# Nanobody substitutions against a DUF59 protein

The target is a DUF59 domain-containing protein from Acetobacteraceae, possibly one domain of a longer chain. Its binding site combines loop residues with several helix positions and presents both hydrophobic and polar side chains.

Target sequence: MTDKNTEAFHENVESDKPVLENNDQSSKEIGLPDQDDVIAAISTVYDPEIPVNVYELGLIYTIDLHDDGRVEIEMSLTAPNCPSAQELPEMIRLAVLAAPKVSSVEVRIVWDPPWDMSRMSDDARLALNLF

Starting nanobody: QVKLQESGGGLVQPGGSLRLSCASSVPLSSFYFMGWYRQAPGKQRELVAGILGRYTPTYADSVKGRFTISRDDAKNTVFLQMNSLTTEDTAVYYCNAATFEGGVRTEYWGQGTQVTVSS

Computed backbone of the complex, before any changes:
């Protein structure tokens, strides 16, 4: 066994461990966001009348992710006259803006196709006992 | 104690109309869901129509375009307007409402009202 490829044994040149407890608030790496991180952020936002998060409710129609950290979201609402029409897009924008690598977020409401209950996830329908 | 009371059932000819009412002893804003189920003889109870939250109606495929659900929050009442009735709509219709508090879902049911469509 002449494996001498254990070269660099003094290579615990570990990069400086970042001290994460204090400095991550002021510096944010920007780049192509991970879709799962964006979905997780959206999933923290709940409809004020239906106890289901907006992602499981099926309100998010498209998510476009860009290399420069821009996120573009098209969404709908469960009804056009719902009071949440005034607040949900901004709540979603702020939640997604906090996700890793995100630099900016645009949320647009679309009405076509209209939302209906078939867009709700199976898990959400079961939890609410709607079928 | 939440109480739901149905009214408006009866006998009607095919093609006719009925309007069901369900009065709640508490404000309708207490419920994330309120609506109507029906059960025909020998069949399982099925959802007919409901309102999610305050603004979002849903309908079974078999009644879309014929039935309309609505609510009057001032009267604590939900209505089901049933048009173009057929013998297949004959059933006991039950008012149903649900709350979701602290992760706990609770359902409430009325006693039912008979709708019979017959010539």

Every structure and binding effect described here is a computational prediction, with nothing measured. Numbering runs sequentially along each chain and follows no antibody scheme. Each step makes two nanobody substitutions in the current lead, the best design so far, so neither can take sole credit or blame.

## Step 1: tyrosine 32 to glycine, tyrosine 55 to phenylalanine

Tyr32 in CDR1 rests against target Pro51 and Leu128 and hydrogen-bonds to the Leu128 backbone. Tyr55 in CDR2 covers target Glu49, Asn81, Cys82 and Pro83. The substitutions leave the nanobody a weaker predicted binder, with no reliable placement. Losing a whole side chain at 32 and a hydroxyl at 55 may loosen both loops' grip.

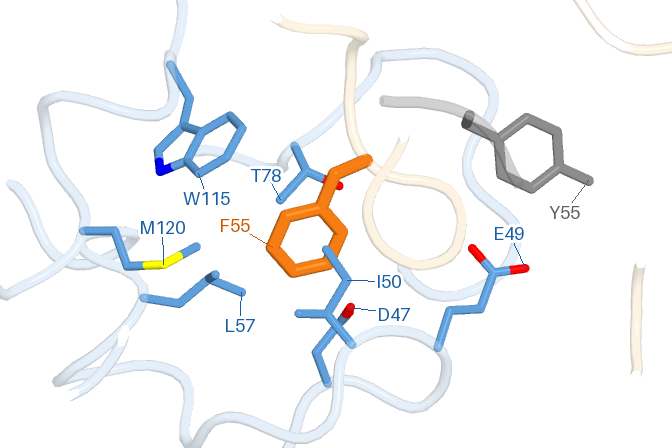
Tyrosine 55 to phenylalanine, overlaid on the earlier pose near target Glu49 and Thr78, with the old side chain gray, the new orange and target residues blue. Here and below, any dashes link polar atoms that lie close in one sampled model; some don't hold up in repeat predictions, and the text doesn't count them.

## Step 2: arginine 54 to lysine, threonine 56 to glutamine

In CDR2, Arg54 makes a backbone hydrogen bond with target Glu49, while Thr56 hydrogen-bonds to target Thr78 and touches Trp115. Predicted binding goes down sharply, and the complex becomes uncertain. Lysine keeps the charge, but glutamine may be too long to reproduce threonine's bond.

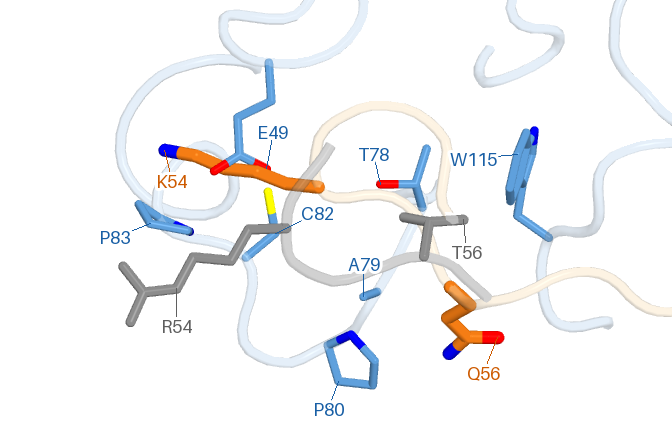
Arginine 54 to lysine and threonine 56 to glutamine, overlaid on the earlier pose beside target Glu49, Thr78 and Trp115.

## Step 3: phenylalanine 33 to tyrosine, phenylalanine 100 to valine

Phe33 in CDR1 contacts target Leu130, and Phe100 in CDR3 contacts target Pro51. If tested, this variant should come out behind the current lead. Its position is unresolved; the added hydroxyl may suit leucine poorly, and valine offers proline less surface.

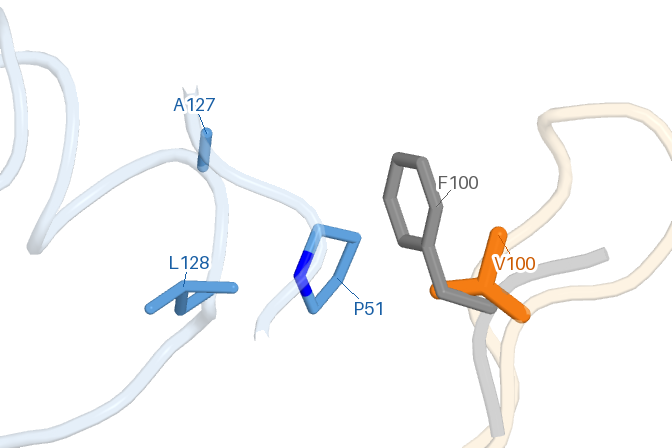
Phenylalanine 100 to valine, with target Pro51, Ala127 and Leu128.

## Step 4: glycine 53 to histidine, threonine 58 to glutamine

In CDR2, Gly53 grazes target Glu49 and Ile50, and Thr58 sits against target Met117. The pair leaves a much weaker predicted binder that lacks a dependable pose. Histidine could crowd the target loop, and glutamine is a polar partner for methionine.

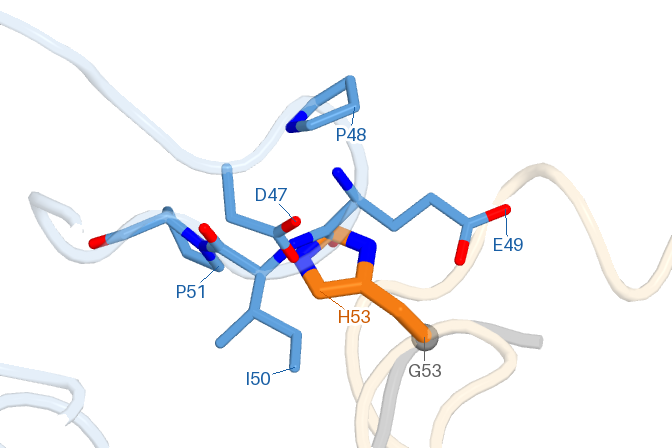
Glycine 53 to histidine, overlaid on the earlier pose near target Glu49, Ile50 and Pro51.

## Step 5: arginine 54 to tyrosine, threonine 56 to asparagine

Arg54 and Thr56 supply CDR2's hydrogen bonds to target Glu49 and Thr78. Computed binding goes down, and the docking is unclear. Asparagine is polar but shaped differently from threonine, and tyrosine removes a positive charge near the glutamate; either could matter.

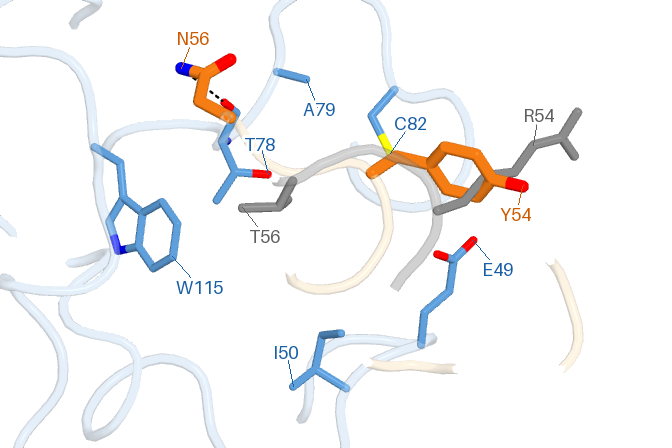
Arginine 54 to tyrosine and threonine 56 to asparagine, with target Glu49, Thr78 and Trp115.

## Step 6: leucine 52 to isoleucine, glycine 53 to alanine

Leu52 in CDR2 lies against target Ile50 and Met117, next to the lightly touching Gly53. This variant is expected to fall far behind the current lead, and no trustworthy complex emerges. Small as they are, both changes restrict the backbone, perhaps disturbing the turn that presents residues 54 to 56.

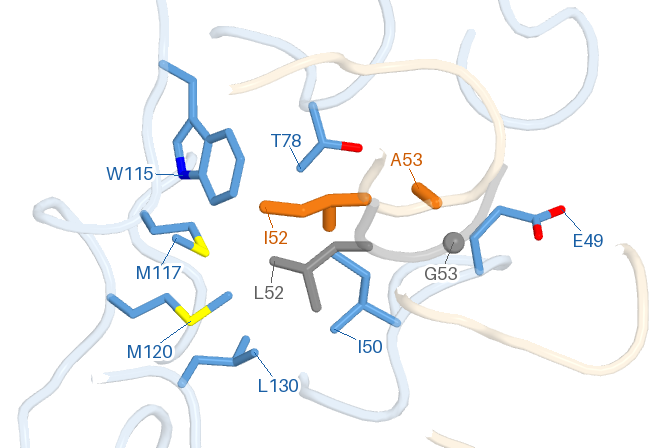
Leucine 52 to isoleucine and glycine 53 to alanine, with target Glu49, Ile50 and Met117.

## Step 7: tyrosine 55 to glycine, threonine 56 to alanine

Tyr55 covers the target's Cys82 region, and Thr56 meets target Thr78 and Trp115. The substitutions give a weaker predicted binder whose orientation is in doubt. Removing both the ring and threonine's hydroxyl probably leaves this end of CDR2 little to hold with.

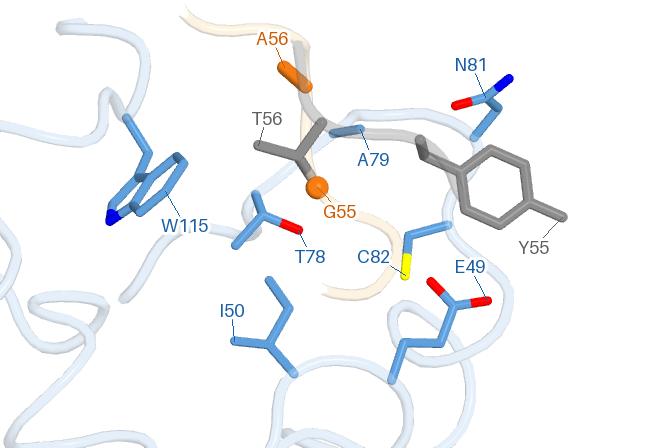
Tyrosine 55 to glycine and threonine 56 to alanine, overlaid on the earlier pose near target Thr78, Cys82 and Trp115.

## Step 8: tyrosine 59 to phenylalanine, arginine 105 to threonine

Tyr59 in CDR2 has no lasting target contact, while Arg105 in CDR3 leans on target Leu128 and Asn129. Predicted binding goes up substantially, and this variant becomes the current lead.

Thr105 hydrogen-bonds to the backbone of target Ala127 and touches Asn129. Nanobody Phe100 gains contact with target Leu128, and nanobody Glu107 now packs against Asn129. A shorter residue may let CDR3 settle closer. Phe59 makes no steady contact, though it could contribute indirectly.

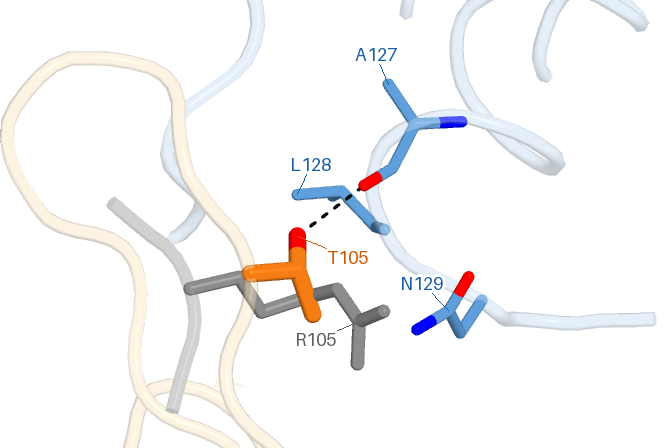
Arginine 105 to threonine, with target Ala127, Leu128 and Asn129.

## Step 9: tyrosine 32 to phenylalanine, phenylalanine 100 to leucine

Both original rings touch target Pro51 and Leu128, and Tyr32 also bonds to the Leu128 backbone. In a test, this variant should trail the current lead.

Phe32 keeps its packing and adds target Leu130 but lacks the hydrogen bond, while Leu100 reaches only Pro51. Nanobody Thr105 and Glu107 also lose their hydrogen bonds. New contacts from nanobody Phe33 and Leu47 to target Phe131 apparently cannot compensate.

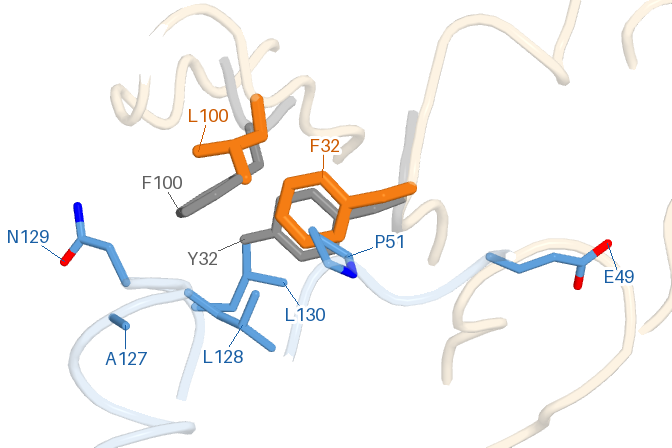
Tyrosine 32 to phenylalanine and phenylalanine 100 to leucine, with target Pro51, Leu128 and Leu130.

## Step 10: phenylalanine 33 to leucine, threonine 56 to tyrosine

Phe33 meets target Leu130, and Thr56 sits against target Thr78 and Trp115. The pair leaves a far weaker predicted binder that cannot be placed with assurance. Tyrosine is probably too bulky for threonine's space, and leucine may cover Leu130 less well.

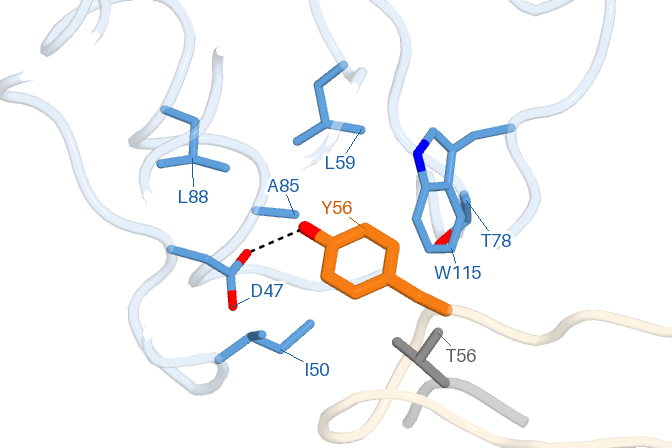
Threonine 56 to tyrosine, with target Ile50, Thr78 and Trp115.

## Step 11: leucine 28 to isoleucine, glutamate 107 to glutamine

Leu28 in CDR1 has no consistent target partner; Glu107 in CDR3 touches and hydrogen-bonds to target Asn129. Modelled binding goes up, and both substitutions enter the current lead.

Gln107 still touches Asn129 but without the bond, nanobody Thr105 stops packing there, and Ile28 finds no partner. The contacts do not explain the gain, although a neutral amide may be easier to bury than a charge.

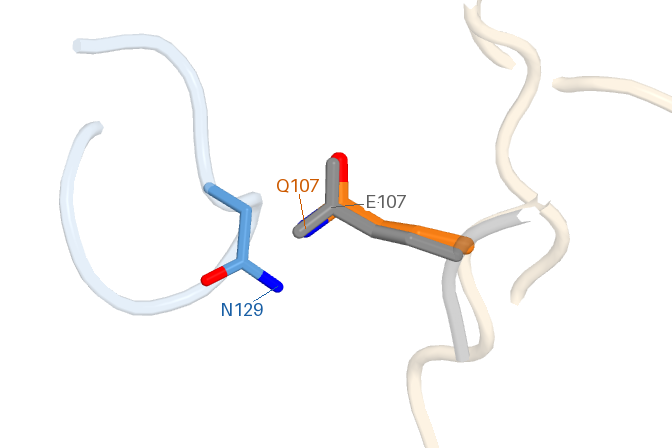
Glutamate 107 to glutamine, with target Asn129.

## Step 12: tyrosine 55 to aspartate, threonine 105 to proline

Tyr55 lies across target Glu49 and the Cys82 region, and Thr105 bonds to the target's Ala127 backbone. This variant is predicted to finish well behind the current lead, with no clear binding mode. Aspartate may repel Glu49, and proline cannot donate a hydrogen bond.

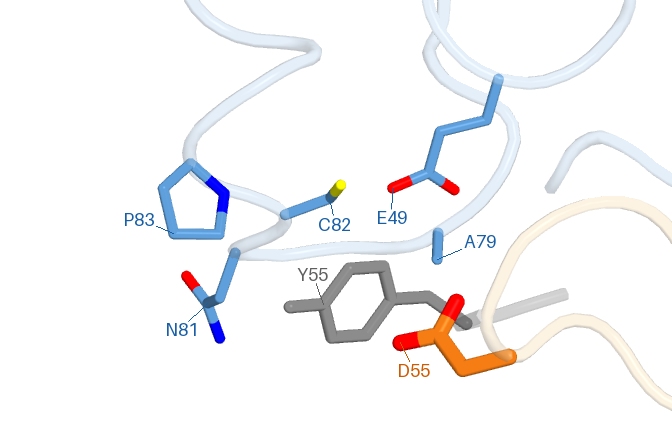
Tyrosine 55 to aspartate, with target Glu49, Cys82 and Pro83.

## Step 13: arginine 54 to asparagine, threonine 58 to tyrosine

Arg54 holds the backbone bond with target Glu49, and Thr58 touches target Met117. The substitutions leave a much weaker predicted binder of uncertain placement. Asparagine gives up the positive charge, while tyrosine may overfill the space beside Met117.

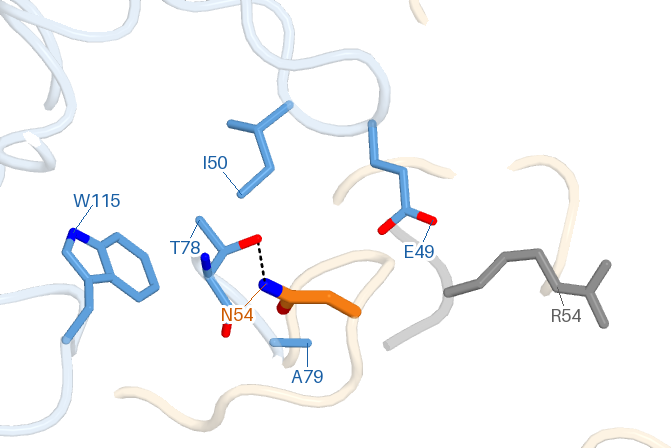
Arginine 54 to asparagine, with target Glu49, Ile50 and Thr78.

## Step 14: threonine 58 to isoleucine, valine 104 to glutamate

Thr58 contacts only target Met117, and Val104 in CDR3 has no stable target contact. Predicted binding goes up, making this the current lead.

Ile58 reaches target Trp115, Met117 and Leu130. It keeps threonine's branched shape but replaces the hydroxyl with hydrocarbon, which plausibly suits this oily patch. Glu104 gains no steady partner. Nanobody Leu52 loses Met117, and nanobody Thr105 loses its bond to target Ala127.

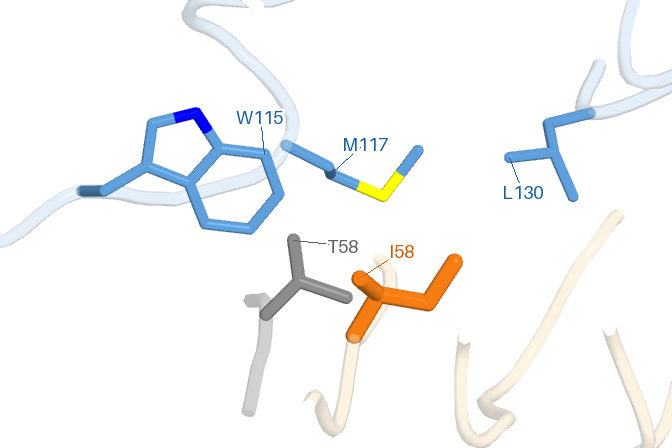
Threonine 58 to isoleucine, with target Trp115, Met117 and Leu130.

## Step 15: isoleucine 58 to threonine, phenylalanine 100 to lysine

Ile58 spans target Trp115, Met117 and Leu130, while Phe100 rests on target Pro51. If tested, this variant should come out far behind the current lead.

Thr58 retains only Met117, and Lys100 still touches Pro51. Nanobody Thr105 regains its bond to target Ala127, but reduced hydrophobic packing and a charge beside proline probably outweigh it.

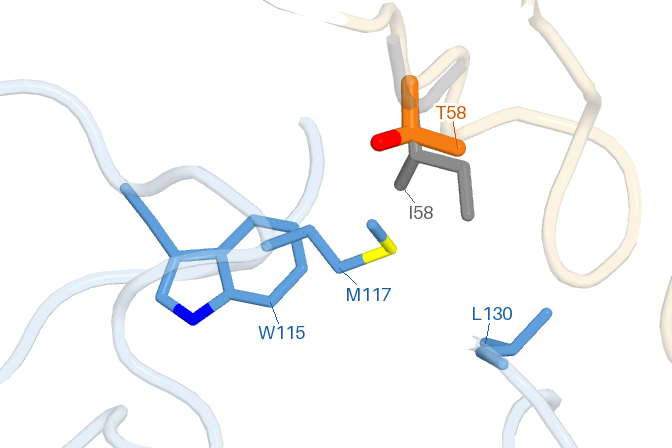
Isoleucine 58 to threonine, with target Trp115, Met117 and Leu130.

## Step 16: tyrosine 32 to lysine, glycine 103 to proline

Tyr32 packs against target Pro51 and Leu128 and bonds to the latter's backbone; Gly103 in CDR3 makes no regular contact. The pair yields a weaker predicted binder.

Lys32 only brushes target Glu49, and Pro103 has no steady partner. Nanobody Leu52 and Phe100 pick up target Leu128, and nanobody Thr56 picks up target Ile50, but these seem not to replace tyrosine's ring and hydroxyl.

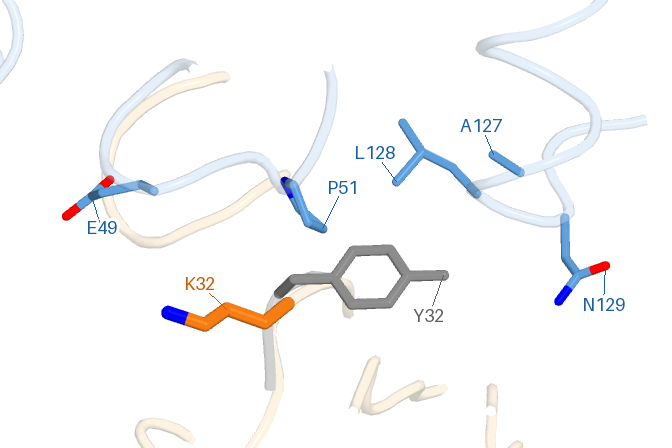
Tyrosine 32 to lysine, with target Glu49, Pro51 and Leu128.

## Step 17: arginine 54 to lysine, tyrosine 55 to serine

Arg54 bonds to target Glu49, and Tyr55 covers target Glu49, Cys82 and Pro83. Computed binding goes down.

Lys54 preserves the backbone bond and adds packing against Glu49, whereas Ser55 just skims target Ala79 and Cys82. The missing ring is the likelier cause.

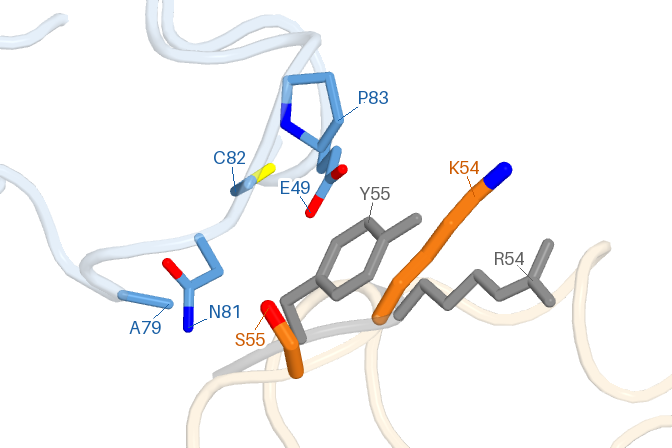
Arginine 54 to lysine and tyrosine 55 to serine, with target Glu49, Ala79 and Cys82.

## Step 18: glycine 53 to tyrosine, tyrosine 55 to leucine

Gly53 lightly contacts target Glu49 and Ile50, and Tyr55 rests on target Glu49, Cys82 and Pro83. This variant is expected to land far behind the current lead.

The nanobody shifts: Tyr53 grazes target Glu49 and Ser84, and Leu55 moves to target Trp115. Nanobody Tyr32, Arg54 and Thr56 all lose their hydrogen bonds, while new contacts include nanobody Leu47 with target Leu130 and Phe131. Bulk at 53 may force the rearrangement.

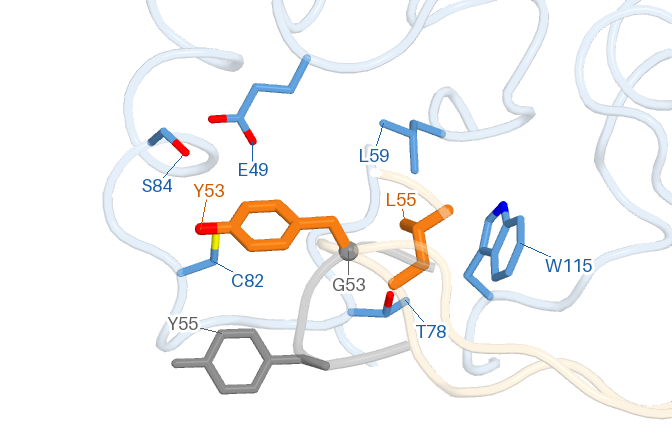
Glycine 53 to tyrosine and tyrosine 55 to leucine, with the old nanobody overlaid on the new pose near target Glu49, Ser84 and Trp115.

## The final design

The best design comes from step 14 and carries Ile28, Ile58, Phe59, Glu104, Thr105 and Gln107. It is predicted to bind far better than the starting nanobody, and its interface is modelled with confidence.

Final nanobody: QVKLQESGGGLVQPGGSLRLSCASSVPISSFYFMGWYRQAPGKQRELVAGILGRYTPIFADSVKGRFTISRDDAKNTVFLQMNSLTTEDTAVYYCNAATFEGGETTQYWGQGTQVTVSS

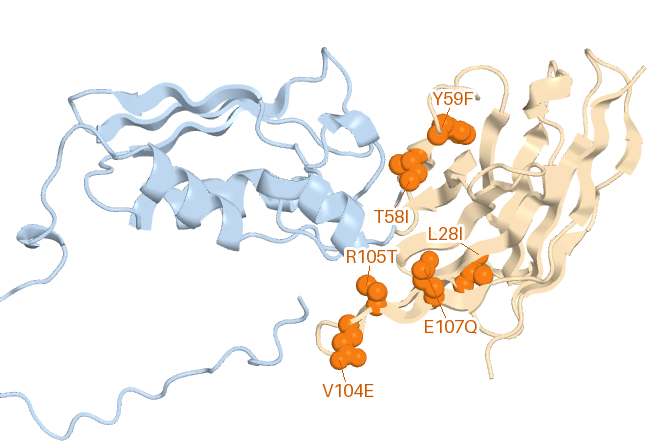
The final complex, with the target pale blue, the nanobody pale orange and side chains that differ from the start as orange spheres.

## What this target wants

The predictions favor hydrophobic cover for target Ile50, Trp115, Met117 and Leu130, supplied by nanobody Phe33, Leu52, Ile58 and framework Leu47. At 58, compact isoleucine appears to suit better than polar or aromatic side chains. Around target Pro51 they favor the nanobody's aromatic Tyr32 and Phe100, with Tyr32 also bonding to the target's Leu128 backbone.

In CDR2, the favored arrangement is tiny Gly53, a backbone bond from Arg54 to target Glu49, the Tyr55 ring over target Cys82 and Pro83, and the short Thr56 hydroxyl at target Thr78. Target Asn129 appears to prefer neutral polar partners: in the final model, nanobody Thr105 hydrogen-bonds to it, Gln107 packs against it and framework Tyr37 bonds to its backbone.

The predictions discourage adding a side chain at 53, replacing Thr56, or exchanging the aromatics at 32, 33, 55 and 100, even conservatively. Since every substitution comes paired, these preferences remain inferences, firmest where several variants agree.